# Designing an antibody Fv against a DUF1236 protein

The target is a DUF1236 domain-containing protein from Phyllobacteriaceae.

Target sequence: MRLGEEQRTEVRNIFREVHVEPERDINFSVDVGAHVPREVHLHRLPARIVEIVPDYRDDQYFVLPDGRIVIVDAGSLEVVAIIG

Starting Fv, numbered sequentially along each chain: VH: EVKLVESGPELKKPGETVKISCKASGFNFAKSAMNWVKQAPGKGLKWMGWIHVGIREPTYADDFKGRFAFSLETSASTAYLQINNLKNEDTATYFCARGPRRGDYRSYWGQGTTLTVSS VL: DIVMTQAPATLSVTPGDRVSLSCRASQSVQKLVYWYQQKSHESPRLLLKYASELLSGIPSRFSGSGSGSDFTLTINSVEPEDVGMYYCQNANELPLTFGGGTKLEIK

Folding the sequences together gives this model.
Amino acid sequence: MRLGEEQRTEVRNIFREVHVEPERDINFSVDVGAHVPREVHLHRLPARIVEIVPDYRDDQYFVLPDGRIVIVDAGSLEVVAIIG
Amino acid sequence: EVKLVESGPELKKPGETVKISCKASGFNFAKSAMNWVKQAPGKGLKWMGWIHVGIREPTYADDFKGRFAFSLETSASTAYLQINNLKNEDTATYFCARGPRRGDYRSYWGQGTTLTVSS
Amino acid sequence: DIVMTQAPATLSVTPGDRVSLSCRASQSVQKLVYWYQQKSHESPRLLLKYASELLSGIPSRFSGSGSGSDFTLTINSVEPEDVGMYYCQNANELPLTFGGGTKLEIK
């Protein structure tokens, strides 16, 4: 899954304006393709993100303590992308 | 120069079909989502939905599921709004719009297409 | 659906006044709110994105504030050319609902 330079920049700008609590107790590897435990609280992506990146329309996200955004396929609980 | 140019005014009778066009220029049409917005006379703006050009996938607000169809002619950089089985309540101005993005600080709205549906 | 409630419905002012237009969301939309101006017989013009980011070419007398569910558009010193309708729009959750609008007019 690839984001163009314009898309990536606007996605970062939007996430600066969104405030969700980071997950504090990460005890699994966070890499693309990794499994996300059911205990992680996932959040619905803002509609503006889906407008820019329609491939994420069925995905959710959480925030790492260092501020990175982790995009997760809500059905498979696999990491799709890491933004940050 | 970014422009969205809509087709001209339409006068229709109930039960007919209309197809409104929105021709885009000056930006990457293939990487855009095109929004449609309804404004009934004397009323506010109502979001109808969008269509993402690259994957050709429409999303409709609930009130616009059914008689309304978004489509594209990518080779002509044109988005279409079709309304079937027209009703008097469809009388409105219809705008196409592209959302703002980095490096382009202006919202891009068409000039609006006025549709009048009357017996 | 998120309901965007604008107040007041009509705002009558004298040029030079500092005015504030309210927009409240029925649930949090973070800062993902657009503000538009629509003059008579024209298409809408985007003034602010993400609650407070002023678009290029928009006069600096316009500003925005708020986060979560309460948002304000401020015009520091109203000019006669500012007459028109002002709409807020939710950009956080589908459907991308608009507020009912505030009409700004000169006394």

All structures and outcomes here are computed by a structural model, so they are plausible but have not been tested by experiment.

## Around target A47 and R57

Trial 1 makes the substitutions heavy G99->V / light N92->L and ranks lower than the starting design. Heavy G99 only grazes target R48 and E51, while light N92 forms a backbone-to-backbone hydrogen bond with target A47. Leucine could in principle keep that bond, but the variant cannot be placed reliably on the target, and the contacts do not explain why.

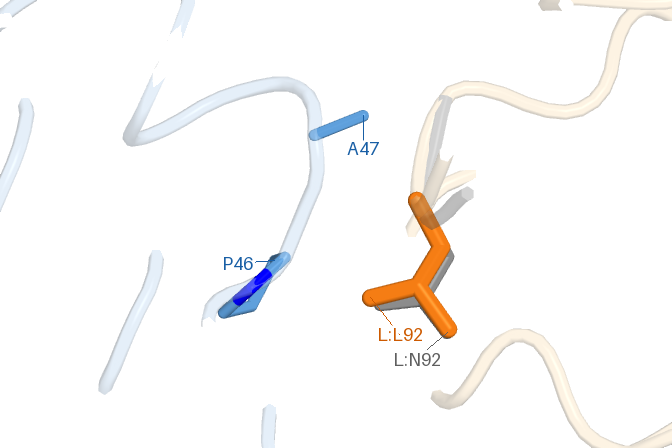
Light N92->L is overlaid on the earlier pose near target P46 and A47, with the old side chain gray, the new one orange and target residues blue. The close-ups each come from a single predicted structure, whose polar contacts are dashed; some don't hold up in repeat predictions, and the text doesn't count them.

In trial 2, heavy E57->D, predicted binding is reduced. The glutamate lies against target R57 and forms a salt bridge with it. Aspartate keeps the charge but is one methylene shorter, and no dependable binding mode emerges. This suggests that reach matters as well as charge.

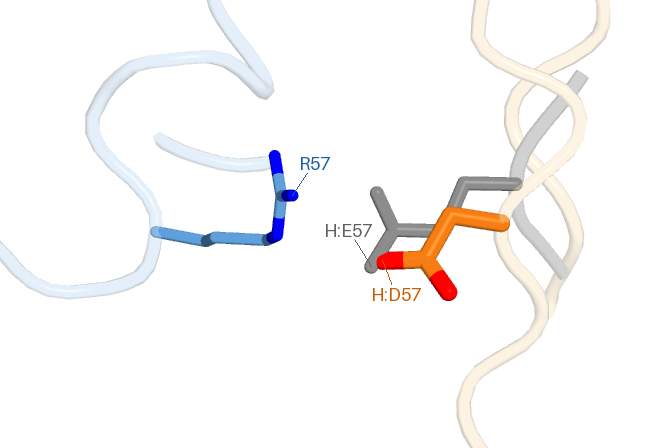
Heavy E57->D is shown with target R57.

## The light chain along target E10 to E17 and A47

Trial 3, light Y50->S / light N92->F, scores below the starting design. Light Y50 hydrogen-bonds to target E10 and R48 and rests against E10, I14 and E17. Serine is probably too small to span this surface, but the variant's placement is uncertain, and the phenylalanine beside target A47 may share the blame.

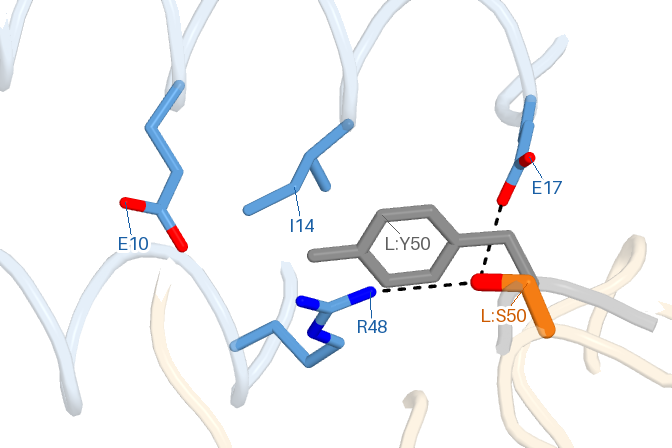
Light Y50->S is shown among target E10, I14, E17 and R48.

With light K31->R in trial 4, predicted binding is improved. Both lysine and arginine lie against target E17 and form a salt bridge with it. The kind of contact is unchanged, so the gain may come from the broader guanidinium group, which offers a carboxylate more ways to hydrogen-bond. This variant becomes the best design so far, and light R31 is carried forward.

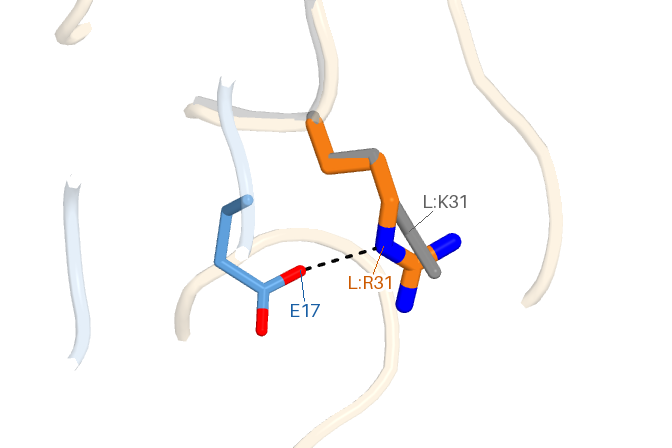
Light K31->R appears beside target E17.

Trial 5 combines heavy N28->T / light L96->W and ranks far lower than the best design so far. Heavy N28 has no lasting contact with the target, and light L96 only brushes target A47. A bulky indole might crowd that spot or disturb the pairing of the heavy and light chains, but without a trustworthy complex neither substitution can be singled out.

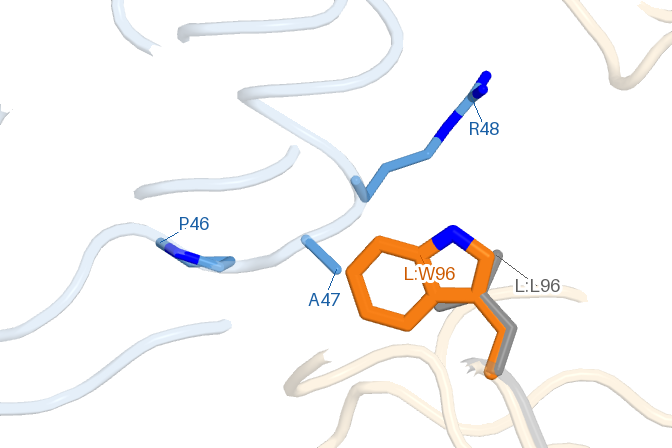
Light L96->W is laid onto the earlier pose near target P46, A47 and R48.

## The loops surrounding target R48 and E51

In trial 6, heavy P100->D / light Y50->R comes out behind in the prediction. Heavy P100 makes a backbone hydrogen bond to target R48, whereas the aspartate finds no steady partner. Light R50 forms a salt bridge with target E10 and lies along N13, I14 and E17, but lacks the tyrosine's contacts with R48.

The surroundings also rearrange. Heavy G103 and Y105 now engage target R48, and heavy R106 pairs with target E51, while the hydrogen bonds from heavy R102 to target E10 and from light Y34 to target R48 disappear. The new salt bridges apparently do not repay the loss of the original network.

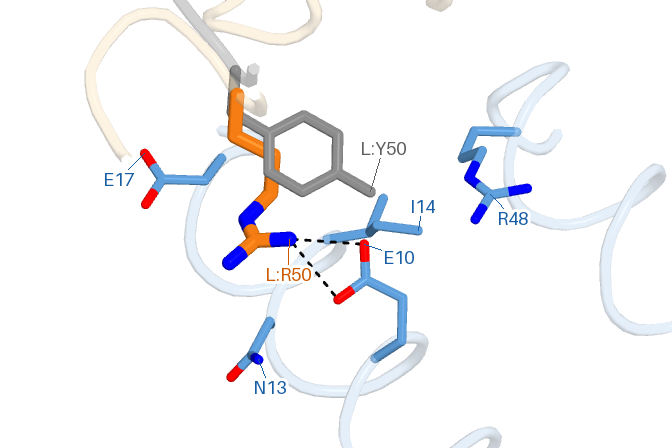
Light Y50->R is shown with target E10, N13, I14, E17 and R48.

The modelled interface deteriorates sharply in trial 7, light L32->N / light Y34->N. Light L32 sits on a nonpolar patch formed by target I14, V18 and P46, and light Y34 hydrogen-bonds to target R48. The variant has no well-defined position on the target. Asparagine is plausibly too polar for the first site and too short for the second, though the effects cannot be separated.

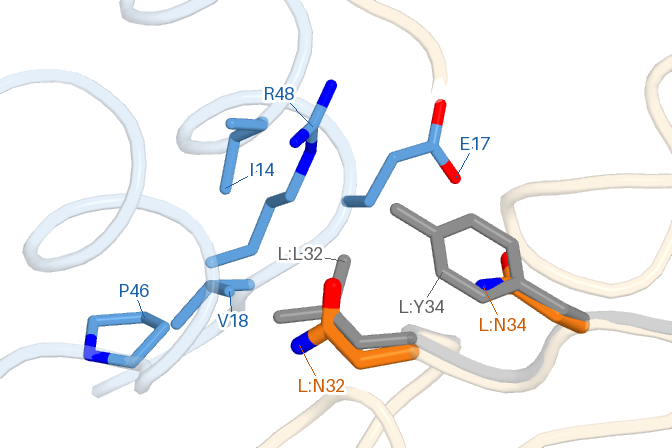
Light L32->N / light Y34->N is overlaid on the earlier pose with target I14, E17, V18, P46 and R48.

Trial 8, light Y34->D / light E93->L, scores far below the best design so far. Leucine cannot reproduce the salt bridge between light E93 and target R44. Aspartate might seem a good partner for target R48, but it has neither the reach nor the ring of light Y34. Either change could account for the model's failure to settle on a complex.

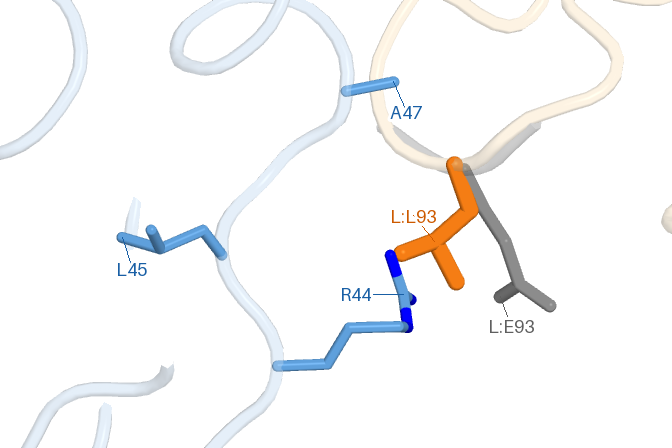
Light E93->L is placed on the earlier pose near target R44, L45 and A47.

For heavy H52->R / light N92->F, trial 9, predicted binding is greatly reduced. Heavy H52 fits against target V50, E51 and P54 and hydrogen-bonds to the backbone of V50 and E51. A long arginine may be unable to copy this compact fit. However, the new contacts are unresolved, and light F92 also appears in trial 3, so it remains a suspect.

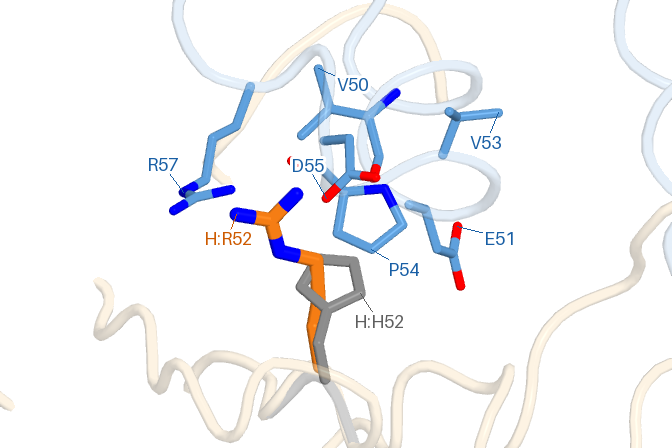
Heavy H52->R is superimposed on the earlier pose near target V50, E51, P54 and their neighbours.

## Heavy CDR3 and the adjoining loops

Trial 10 introduces heavy K31->W / heavy R102->N and falls far behind in the prediction. Heavy K31 skims target M1, L3 and Q7, while heavy R102 leans on target T9 and makes a backbone hydrogen bond with E10. No clear binding mode survives. Added bulk near the target's N terminus and lost reach in CDR3 are both possible causes.

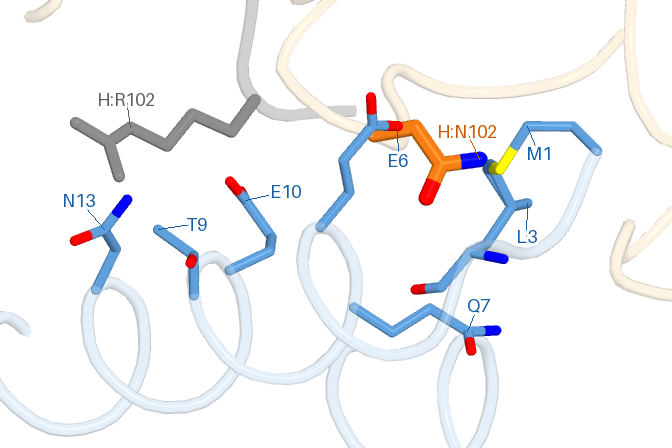
Heavy R102->N is laid onto the earlier pose near target E6, Q7, T9, E10 and their neighbours.

Light Y34->I / light L94->S, in trial 11, ranks much lower. Isoleucine has no hydroxyl to offer target R48, and serine has little of the nonpolar surface with which light L94 covers target A47. Both losses could matter, although the modelled complex is too uncertain to show which does.

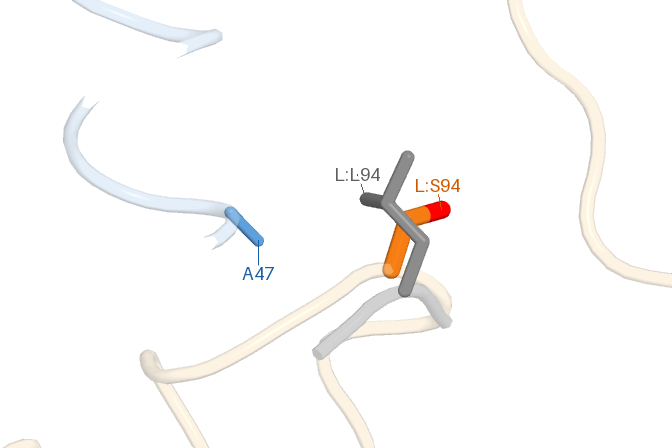
Light L94->S is overlaid on the earlier pose beside target A47.

In trial 12, heavy R101->L / light R31->Y, the modelled interface deteriorates markedly. Heavy R101 lies near the like-charged target R48, so leucine should remove a repulsion. Tyrosine, however, gives up the salt bridge from light R31 to target E17. That loss seems the likelier cause, but the variant yields no reliable structure to confirm it.

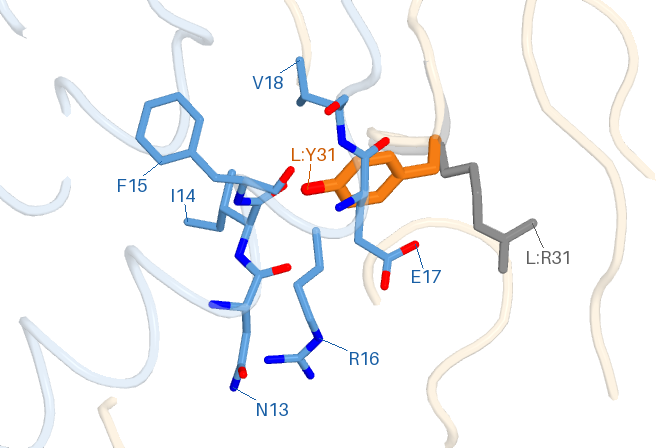
Light R31->Y is placed on the earlier pose along target residues N13 to V18.

Trial 13 makes light Y50->L alone and scores far below the best design so far. Leucine remains hydrophobic but lacks the flat ring and the hydroxyl of the tyrosine, which links target E10 and R48, and the model loses a clear placement for the Fv. Together with the serine and arginine variants, this suggests that the site needs aromatic packing and hydrogen bonding in the same side chain.

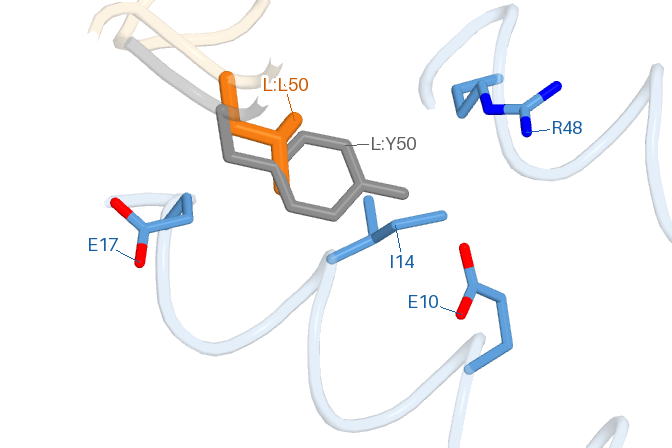
Light Y50->L is shown among target E10, I14, E17 and R48.

Trial 14, heavy R101->E / heavy R102->L, comes out ahead in the prediction. Heavy E101 makes no persistent contact, but it removes the positive charge near target R48. Heavy L102 exchanges the arginine's contacts for packing against target E6, Q7, E10 and I52. Relief of repulsion, better packing or both may explain the gain, and both substitutions join the best design so far.

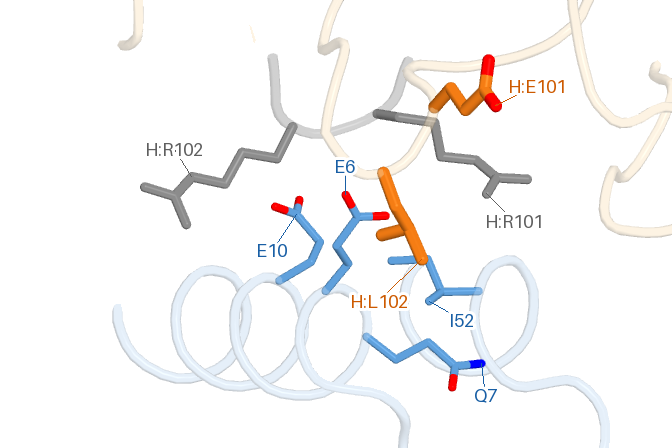
Heavy R101->E / heavy R102->L is shown with target E6, Q7, E10 and I52, with the old binder laid onto the new pose.

With heavy L102->K / light E93->S in trial 15, predicted binding is strongly reduced. Of the leucine's partners, lysine keeps only target E6, and it forms no salt bridge despite the nearby glutamates. Light S93 loses the salt bridge to target R44 and scarcely reaches A47. Contact thins at both sites, so each may contribute.

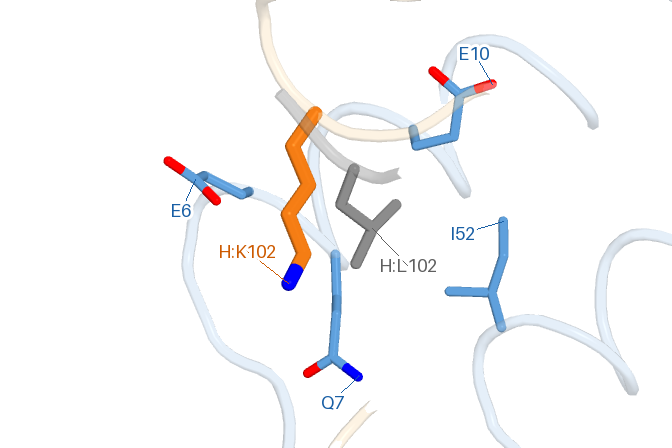
Heavy L102->K appears with target E6, Q7, E10 and I52.

## The target surface from P46 to E51

Trial 16, light L32->Y / light N92->Y, ranks far lower than the best design so far. Light L32 nestles among target I14, E17, V18 and P46, close to where the backbone of light N92 bonds to target A47. The variant cannot be positioned with confidence, perhaps because the larger rings overfill this region and hold the backbones apart.

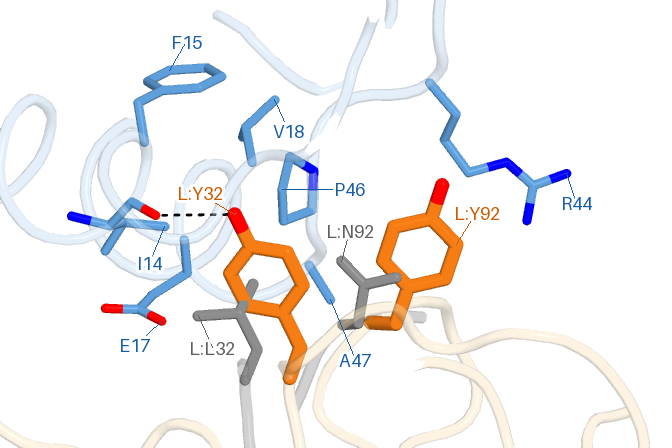
Light L32->Y / light N92->Y is shown near target I14, E17, V18, P46 and A47.

The modelled interface improves in trial 17, heavy G99->K / light A91->L. Where glycine hardly meets target E51, heavy K99 forms a salt bridge with it and lies against both E51 and R48. Light L91 keeps the alanine's backbone hydrogen bond to target R48 and adds side-chain packing. Elsewhere, heavy W50 gains contact with target V50, heavy L102 leaves target E10, and light Y34 loses its bond to target R48, which therefore appears dispensable here.

Both substitutions are carried forward, and the credit cannot be divided. Since heavy position 99 accepts lysine, size alone is an unlikely objection to the valine of trial 1.

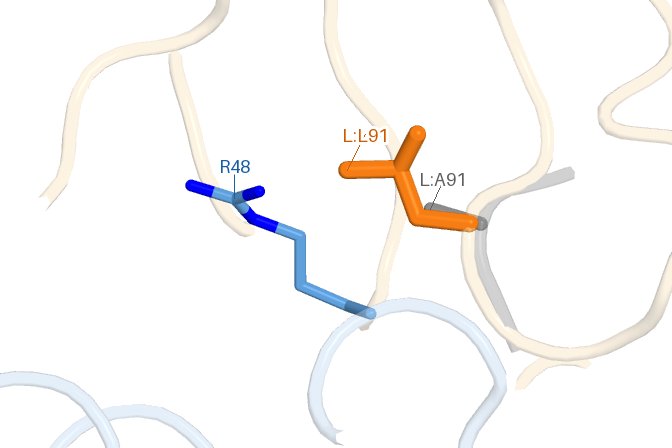
Light A91->L is shown beside target R48.

Trial 18, the reversion heavy E101->R, comes out far behind in the prediction. The glutamate makes only glancing contact with target R48, yet restoring arginine leaves no convincing complex. Repulsion from target R48, perhaps compounded by the new heavy K99, is a reasonable explanation. A residue can thus matter even when it makes little direct contact.

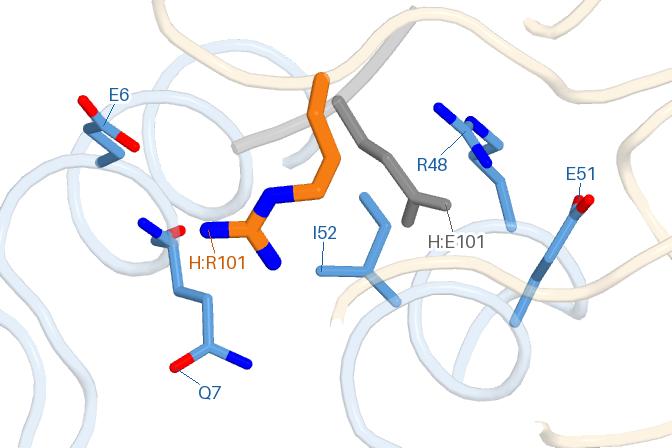
Heavy E101->R is overlaid on the earlier pose with target E6, Q7, R48, E51 and I52.

## The whole interface

The best design overall is that of trial 17, carrying heavy G99->K / heavy R101->E / heavy R102->L / light K31->R / light A91->L. It ranks far higher than the starting design, and its interface is predicted with confidence.

Final Fv: VH: EVKLVESGPELKKPGETVKISCKASGFNFAKSAMNWVKQAPGKGLKWMGWIHVGIREPTYADDFKGRFAFSLETSASTAYLQINNLKNEDTATYFCARKPELGDYRSYWGQGTTLTVSS VL: DIVMTQAPATLSVTPGDRVSLSCRASQSVQRLVYWYQQKSHESPRLLLKYASELLSGIPSRFSGSGSGSDFTLTINSVEPEDVGMYYCQNLNELPLTFGGGTKLEIK

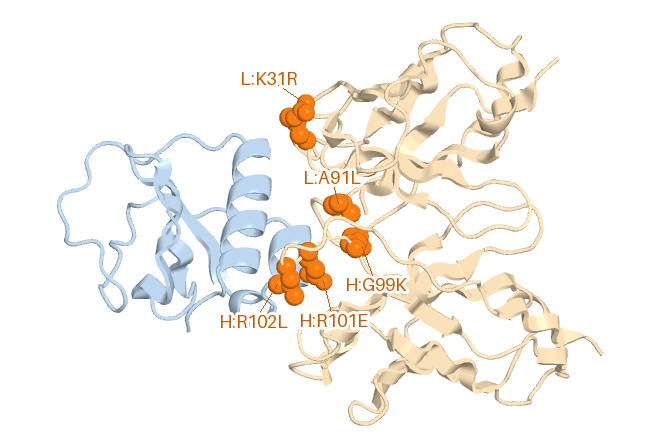
The final complex shows the target in pale blue and the binder in pale orange, with side chains that differ from the start as orange spheres.

The predictions favor a binder that surrounds target R48 and E51. Light Y50, light L91 and heavy P100 hold R48, heavy A33, N35 and W50 meet E51, and a long, positive side chain at heavy 99 spans both. Light 50 does best as tyrosine, and heavy 101 does much better as glutamate than as arginine.

Around this centre, they favor complementary charges with enough reach: arginine at light 31 for target E17, glutamate at heavy 57 for target R57, light E93 for target R44 and light K49 for target E10. Leucines at light 32 and 94 cover target I14, V18, P46 and A47, while heavy H52 and I55 cover P54. Leucine at heavy 102 is less firmly supported, since it arrives in a pair and is not among the main final contacts.

The clearest things to avoid, on these predictions, are replacing light Y50, shortening heavy E57 and putting arginine at heavy 101. Paired substitutions also argue, less decisively, against polar side chains at light 32 or 94, removing the charge at light 93, replacing light Y34 or heavy H52, and adding bulk at light 32, 92 or 96.